# Mutating a nanobody against a bacterial endonuclease

The target is a bacterial endonuclease: MPFHVYILQSDSDQSLYIGHTSNFEDRFLRHNQGRSTYTKARRPWRLLYREEVETRASAVRRERELKSFHSRDILLELAKNKR

The starting nanobody, numbered sequentially rather than by an antibody scheme: QVQLVESGGGPVEAGGSLRLSCAASGRNVRDLYIAWFRQAPGKEREFLSVLYWGTGTPSIADSVKGRFTMSRDPAKITVYLQMNGLKPEDTAVYYCAAARLLIVGSQENPRGYDDWGQGTQVTVSS

Folding the sequences together gives this model.
Amino acid sequence: MPFHVYILQSDSDQSLYIGHTSNFEDRFLRHNQGRSTYTKARRPWRLLYREEVETRASAVRRERELKSFHSRDILLELAKNKR
Amino acid sequence: QVQLVESGGGPVEAGGSLRLSCAASGRNVRDLYIAWFRQAPGKEREFLSVLYWGTGTPSIADSVKGRFTMSRDPAKITVYLQMNGLKPEDTAVYYCAAARLLIVGSQENPRGYDDWGQGTQVTVSS
């Protein structure tokens, strides 16, 4: 029912991946199994940040907002202060 | 704060090969993500590849996968774009660009790159 917006960090090159999904556990596994084009080359990935939102539209807006922060420090600070 | 200088462009026959170089200089250049883009006349800049200097493992755009490869020379702070099987539609100005943050899935957006080279012209004749 709820959607998740998440940030992953690559252990191989420290790049970030930002996405949304209705099933986080499945999607996270697929990223680390190499079943996603954008993330397979930079495996393994660890979860940096996740939040729940009520609708797909809110998830899309939030994902876009997170991507608009072109700053590692801002995104890492968000992850540190959440939860 | 980072300077990027491309070289190695020029005319080449269809089916031929060319290797472009991008020399980087400035502060903390070993922490950079370095990308190749190209811009054909009348078109927007097109992402080709990116690598993180530290690991040197590139990500290549599907449109050129199998023909283009990207690599680095650790000794010279230089990245390369090896282009094989060149076609007339590969004619463009080729740019290298640098960023200190890479968000995968947004790597094709030129706005994510802070520093750009002047570009080098590649012209593929039929």

All structures and effects on binding described here are computed predictions, not laboratory measurements.

## Round 1: L101V/I103K/S106R

The CDR3 triple mutant L101V/I103K/S106R ranks worse than the starting design. Originally, binder L101 rests against target L16, H70, S71 and R72, I103 lies against target I18 and K67, and S106 grazes K67. The model cannot place the mutant reliably. A shorter side chain at 101 and new positive charges near a target lysine are both plausible costs, but they cannot be separated. The starting design remains the incumbent.

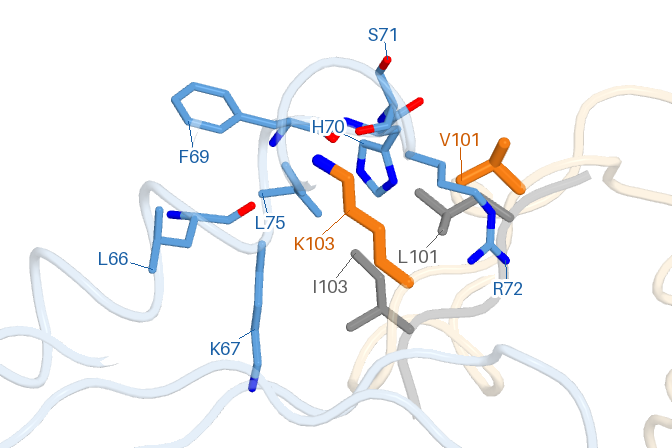
L101V and I103K laid onto the earlier pose near target K67, H70 and R72, with old side chains gray, new ones orange and target residues blue. Dashes in these pictures mark polar contacts in a single prediction; the description keeps to bonds found in a majority of the models.

## Round 2: Y33L

By the model, Y33L in CDR1 makes the nanobody less likely to bind. The tyrosine sits against target S15 and hydrogen-bonds to R72 and the backbone of D13 and S15. With leucine, no dependable pose emerges, probably because it has neither the reach nor the hydroxyl for those bonds.

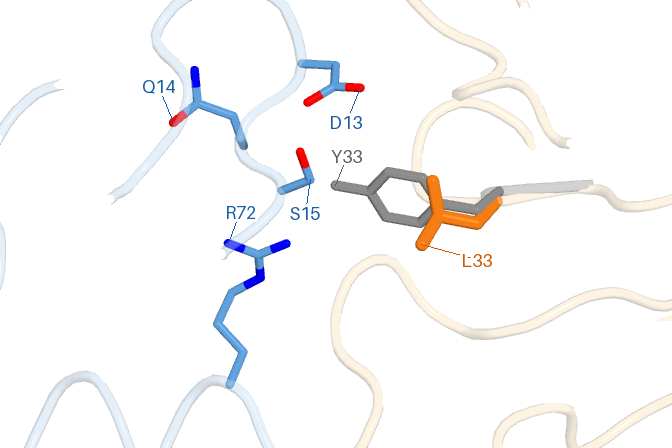
Y33L overlaid on the earlier pose, with target D13, Q14, S15 and R72.

## Round 3: V50T/R100Y

V50T/R100Y ranks worse than the incumbent. Both positions are peripheral: V50 in CDR2 only brushes target R42, as R100 in CDR3 does target R72. Yet the mutant's placement becomes uncertain, which such light contacts do not explain.

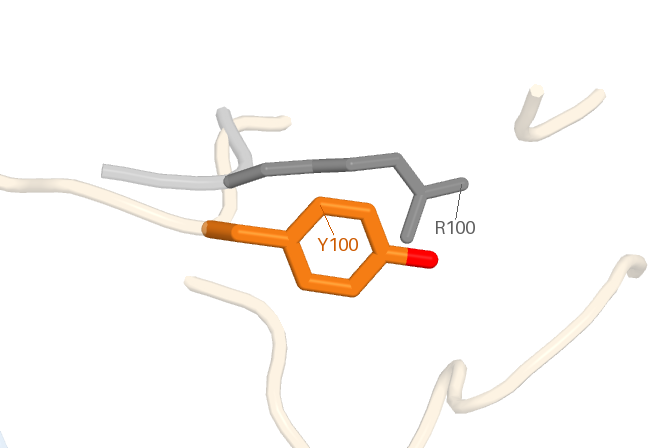
R100Y, with no target residue close enough to be drawn.

## Round 4: T55V

With T55V, the design ranks worse. Binder T55, in CDR2, skims the target loop at S12 and D13, and the valine version has no well-defined pose. Valine has almost the same shape but a methyl in place of the hydroxyl, so I infer that this polar loop prefers a polar neighbor.

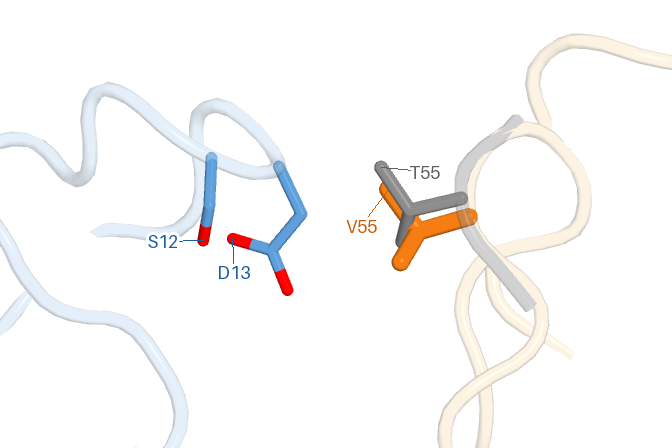
T55V beside target S12 and D13.

## Round 5: A99S/N109D

A99S/N109D is more likely to bind, by the model, and becomes the incumbent. Both mutations are in CDR3. Position 99 makes no consistent contact before or after, while 109 goes from none to a glancing touch on target H70. An aspartate might suit a surface rich in lysine and arginine, but the contacts explain little, and neither mutation can be credited alone.

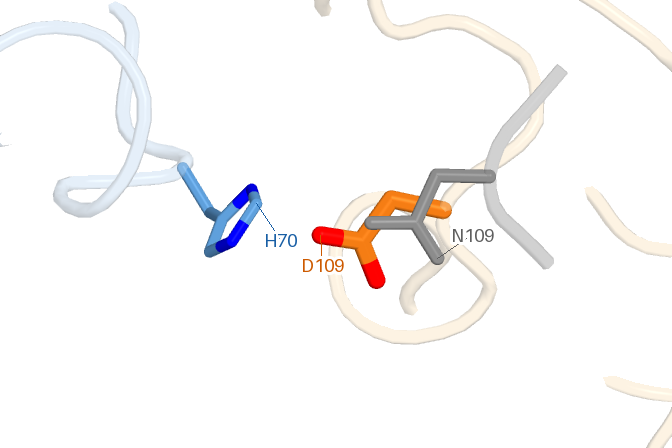
N109D near target H70.

## Round 6: W53L/T55S/S106Q

W53L/T55S/S106Q ranks better and is carried forward. In CDR2, neither residue at 53 engages the target consistently, and S55 keeps a hydroxyl while lightly touching target S12 and D13. The clearest change is in CDR3, where serine only grazed target K67 and the longer Q106 now lies against it. That could account for the gain, though the three mutations arrive together.

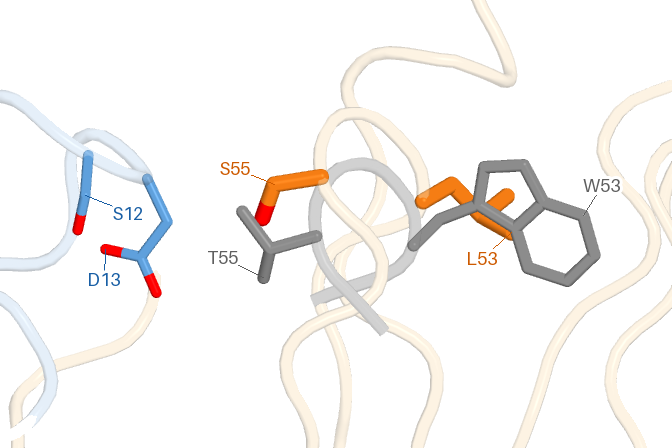
T55S and W53L, shown with target S12 and D13.

## Round 7: L101N/V104I

The model rates L101N/V104I far less likely to bind than the incumbent. Binder L101 lies between target L16 and the stretch from H70 to R72. V104 forms a main-chain hydrogen bond with L16 and nestles against target Y17, Y38 and R42. The mutant has no reliable pose. Asparagine puts a polar amide into a leucine's seat, and isoleucine may crowd the valine's, so either could be responsible.

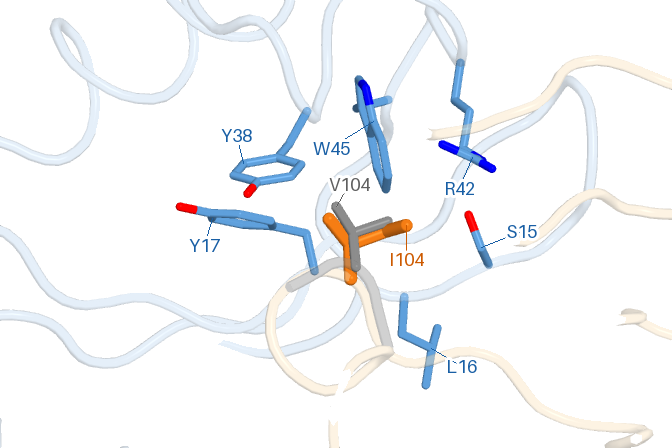
V104I among target L16, Y17, Y38, R42 and W45.

## Round 8: L101Q

On its own, L101Q ranks far worse. The model no longer settles on a complex, so the contacts of L101 with target L16, H70, S71 and R72 have no identifiable replacement. Glutamine has ample length, which points to polarity or shape as the problem. The site appears to want a branched hydrocarbon against L16 and the aliphatic stem of R72.

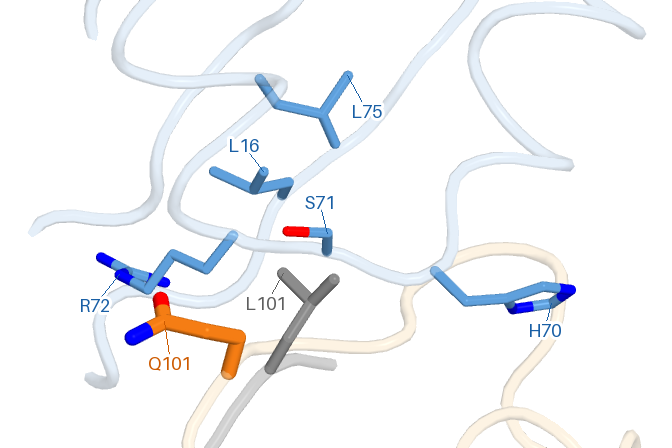
L101Q superimposed on the earlier pose, with target L16, H70, S71, R72 and L75.

## Round 9: S99A

The reversion S99A ranks far better and gives a new incumbent. Neither serine nor alanine makes steady contact with the target, but the interface shifts elsewhere. Binder L101 leaves target H70 and S71 for the helical leucines L75 and L76, and Q106 gains a hydrogen bond to the backbone of target K67.

My reading is that alanine, at the base of CDR3, lets the loop seat L101 in more hydrophobic surroundings. It also suggests that N109D drove the gain in round 5, although the background has changed since then.

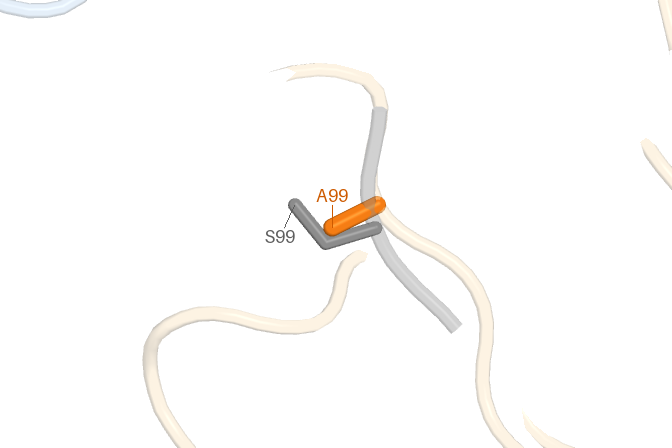
S99A, with no target residue near enough to appear.

## Round 10: Y33L/L102K

Y33L/L102K is far less likely to bind, according to the model. In the incumbent, Y33 hydrogen-bonds to the backbone of target D13, Q14 and S15, while L102 covers S15 and pairs its main chain with L16. No trustworthy pose survives the changes. A lysine near target R42 and R72 could be repelled, but Y33L was already costly alone, so the share of L102K is unknown.

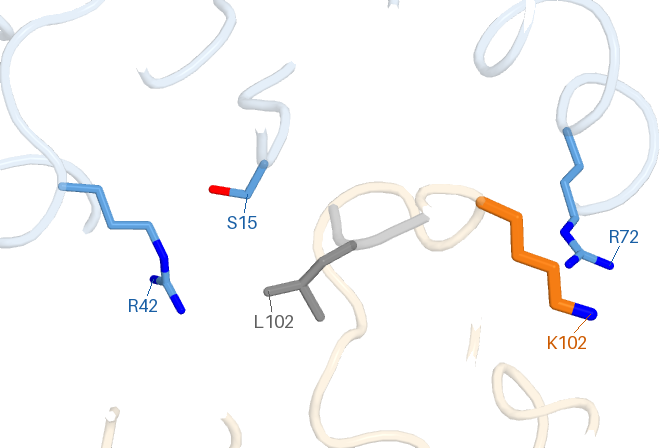
L102K laid onto the earlier pose, with target S15, R42 and R72.

## Round 11: Y52M/G112L

Y52M/G112L ranks worse than the incumbent. In CDR2, Y52 spans target D13 and Q14, whereas methionine retains only D13. In CDR3, G112 just brushes target F69, and leucine instead leans on H70.

Binder Y33 picks up a hydrogen bond to target R72, but L101 slides from L75 and L76 back to H70 and S71, and V104 loses R42. The new contacts seem a poor trade for the hydrophobic seat, whichever mutation causes the shift.

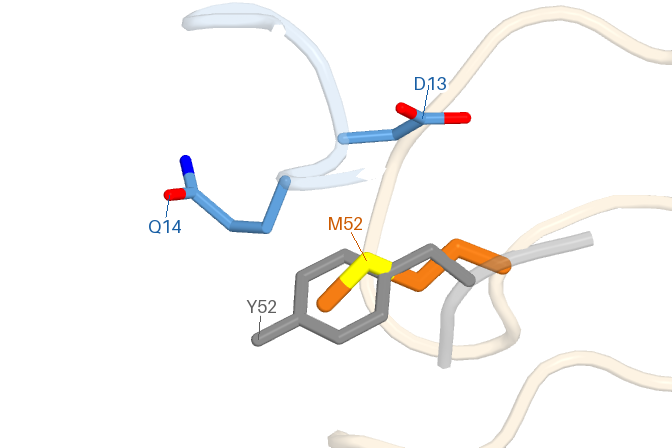
Y52M beside target D13 and Q14.

## Round 12: R111I

After R111I, the design ranks far worse. Binder R111, in CDR3, lies against target F69, while isoleucine manages only a faint contact with H70. Again L101 leaves target L75 and L76 for H70, and V104 loses R42. New hydrogen bonds from binder Y33 and R100 to target R72 do not compensate.

Arginine's long stem and flat guanidinium can both lie along an aromatic ring. That contact may help hold CDR3 in position, in a way the shorter isoleucine cannot.

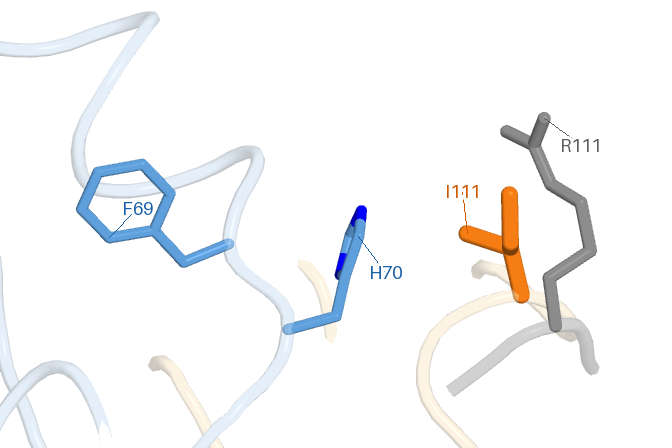
R111I with target F69 and H70.

## Round 13: L102A

L102A leaves the nanobody far less likely to bind, by the model. The leucine rests on target S15 and makes a main-chain hydrogen bond with L16, and the alanine variant cannot be placed with confidence. Alanine could in principle make the same bond, so the side chain itself seems to matter, perhaps by shielding the backbone pairing from water.

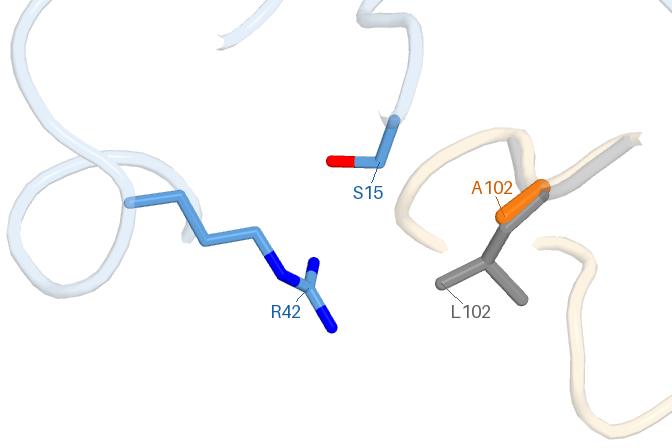
L102A near target S15 and R42.

## Round 14: V50I/L101A/Q106N

The combination V50I/L101A/Q106N ranks far worse. In the incumbent, V50 is at the fringe near target R42, L101 is seated against L16, R72, L75 and L76, and Q106 bonds to the K67 backbone. The mutant's pose is unresolved. Removing most of the side chain at 101 is the obvious suspect, but the shorter N106 may also fall short of K67, and V50I cannot be excluded.

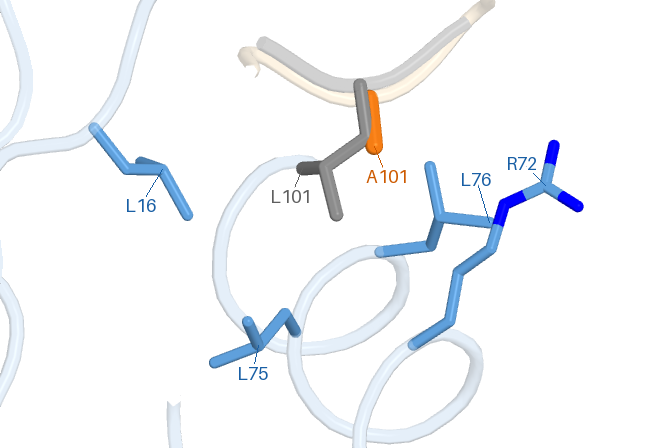
L101A overlaid on the earlier pose, with target L16, R72, L75 and L76.

## Round 15: S55T/Q106L/D109N

By the model, S55T/Q106L/D109N is far less likely to bind. The hydrogen bond from binder S55 to the backbone of target S12 gives way to light contact with S12 and D13. L106 still meets target K67 but has no amide to bond with its backbone. Position 109 has no steady contact in either form.

Elsewhere, R111 loses target F69, and L101 retreats from L75 and L76 to H70 and S71, although R100 gains a backbone hydrogen bond to target R72. The pattern resembles round 12 and suggests that these CDR3 contacts support one another.

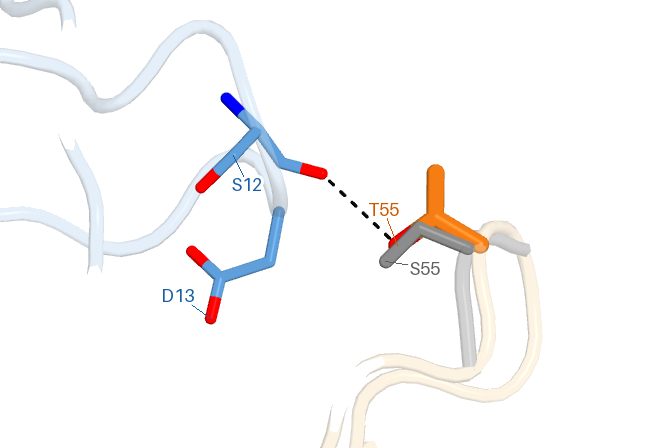
S55T, from the triple mutant, beside target S12 and D13.

## Round 16: S55T

S55T alone ranks about the same as the incumbent, which stays in place. Threonine keeps the hydrogen bond to the backbone of target S12, consistent with a position that values a hydroxyl and tolerates an extra methyl. The loss in round 15 therefore more probably comes from Q106L, D109N or the combination.

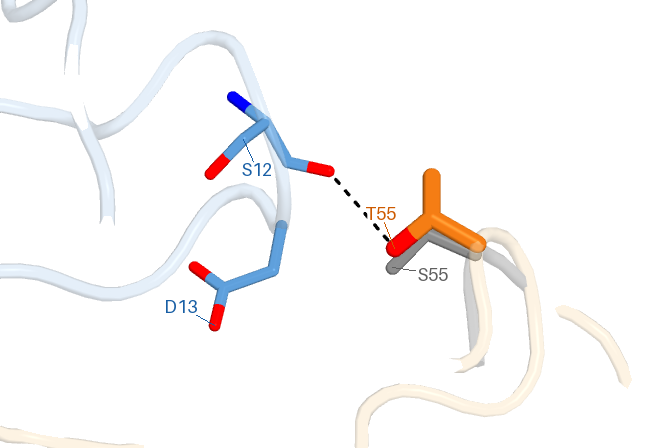
S55T as a single mutation, with target S12 and D13.

## What the target wants

The best design is the incumbent from round 9, which carries W53L/T55S/S106Q/N109D, ranks far better than the start and has a confidently predicted interface.

Its sequence is: QVQLVESGGGPVEAGGSLRLSCAASGRNVRDLYIAWFRQAPGKEREFLSVLYLGSGTPSIADSVKGRFTMSRDPAKITVYLQMNGLKPEDTAVYYCAAARLLIVGQQEDPRGYDDWGQGTQVTVSS

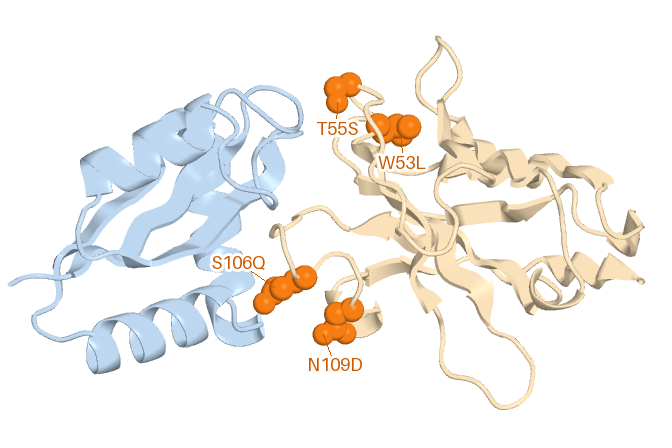
The final complex, with the target pale blue, the binder pale orange and side chains that differ from the start as orange spheres.

The predictions favor a hydrophobic CDR3 segment paired with the target's strand. Binder L102 and V104 make main-chain hydrogen bonds to target L16, with L102 covering S15 and V104 meeting Y17, Y38 and R42. I103 lies against target I18 and L75, and L101 does best when it reaches L75 and L76 as well as L16 and R72. Leucine is favored at both 101 and 102, while the evidence at 103 and 104 comes only from combined mutations.

Around this core, the model prefers tyrosine at 33 to bond with the target backbone from D13 to S15, a small hydroxyl-bearing residue at 55 beside S12, and arginine at 111 against F69. Alanine beats serine at 99 despite making no steady contact. Y52, Q106 and D109 are worth keeping, though none was tested alone. Binder S59 also hydrogen-bonds to target R42 and D114 forms a salt bridge with R72, but neither was mutated.

The predictions argue against making the CDR3 core polar or smaller, removing the hydroxyls at 33 and 55, or accepting new peripheral contacts that come with L101 leaving target L75 and L76.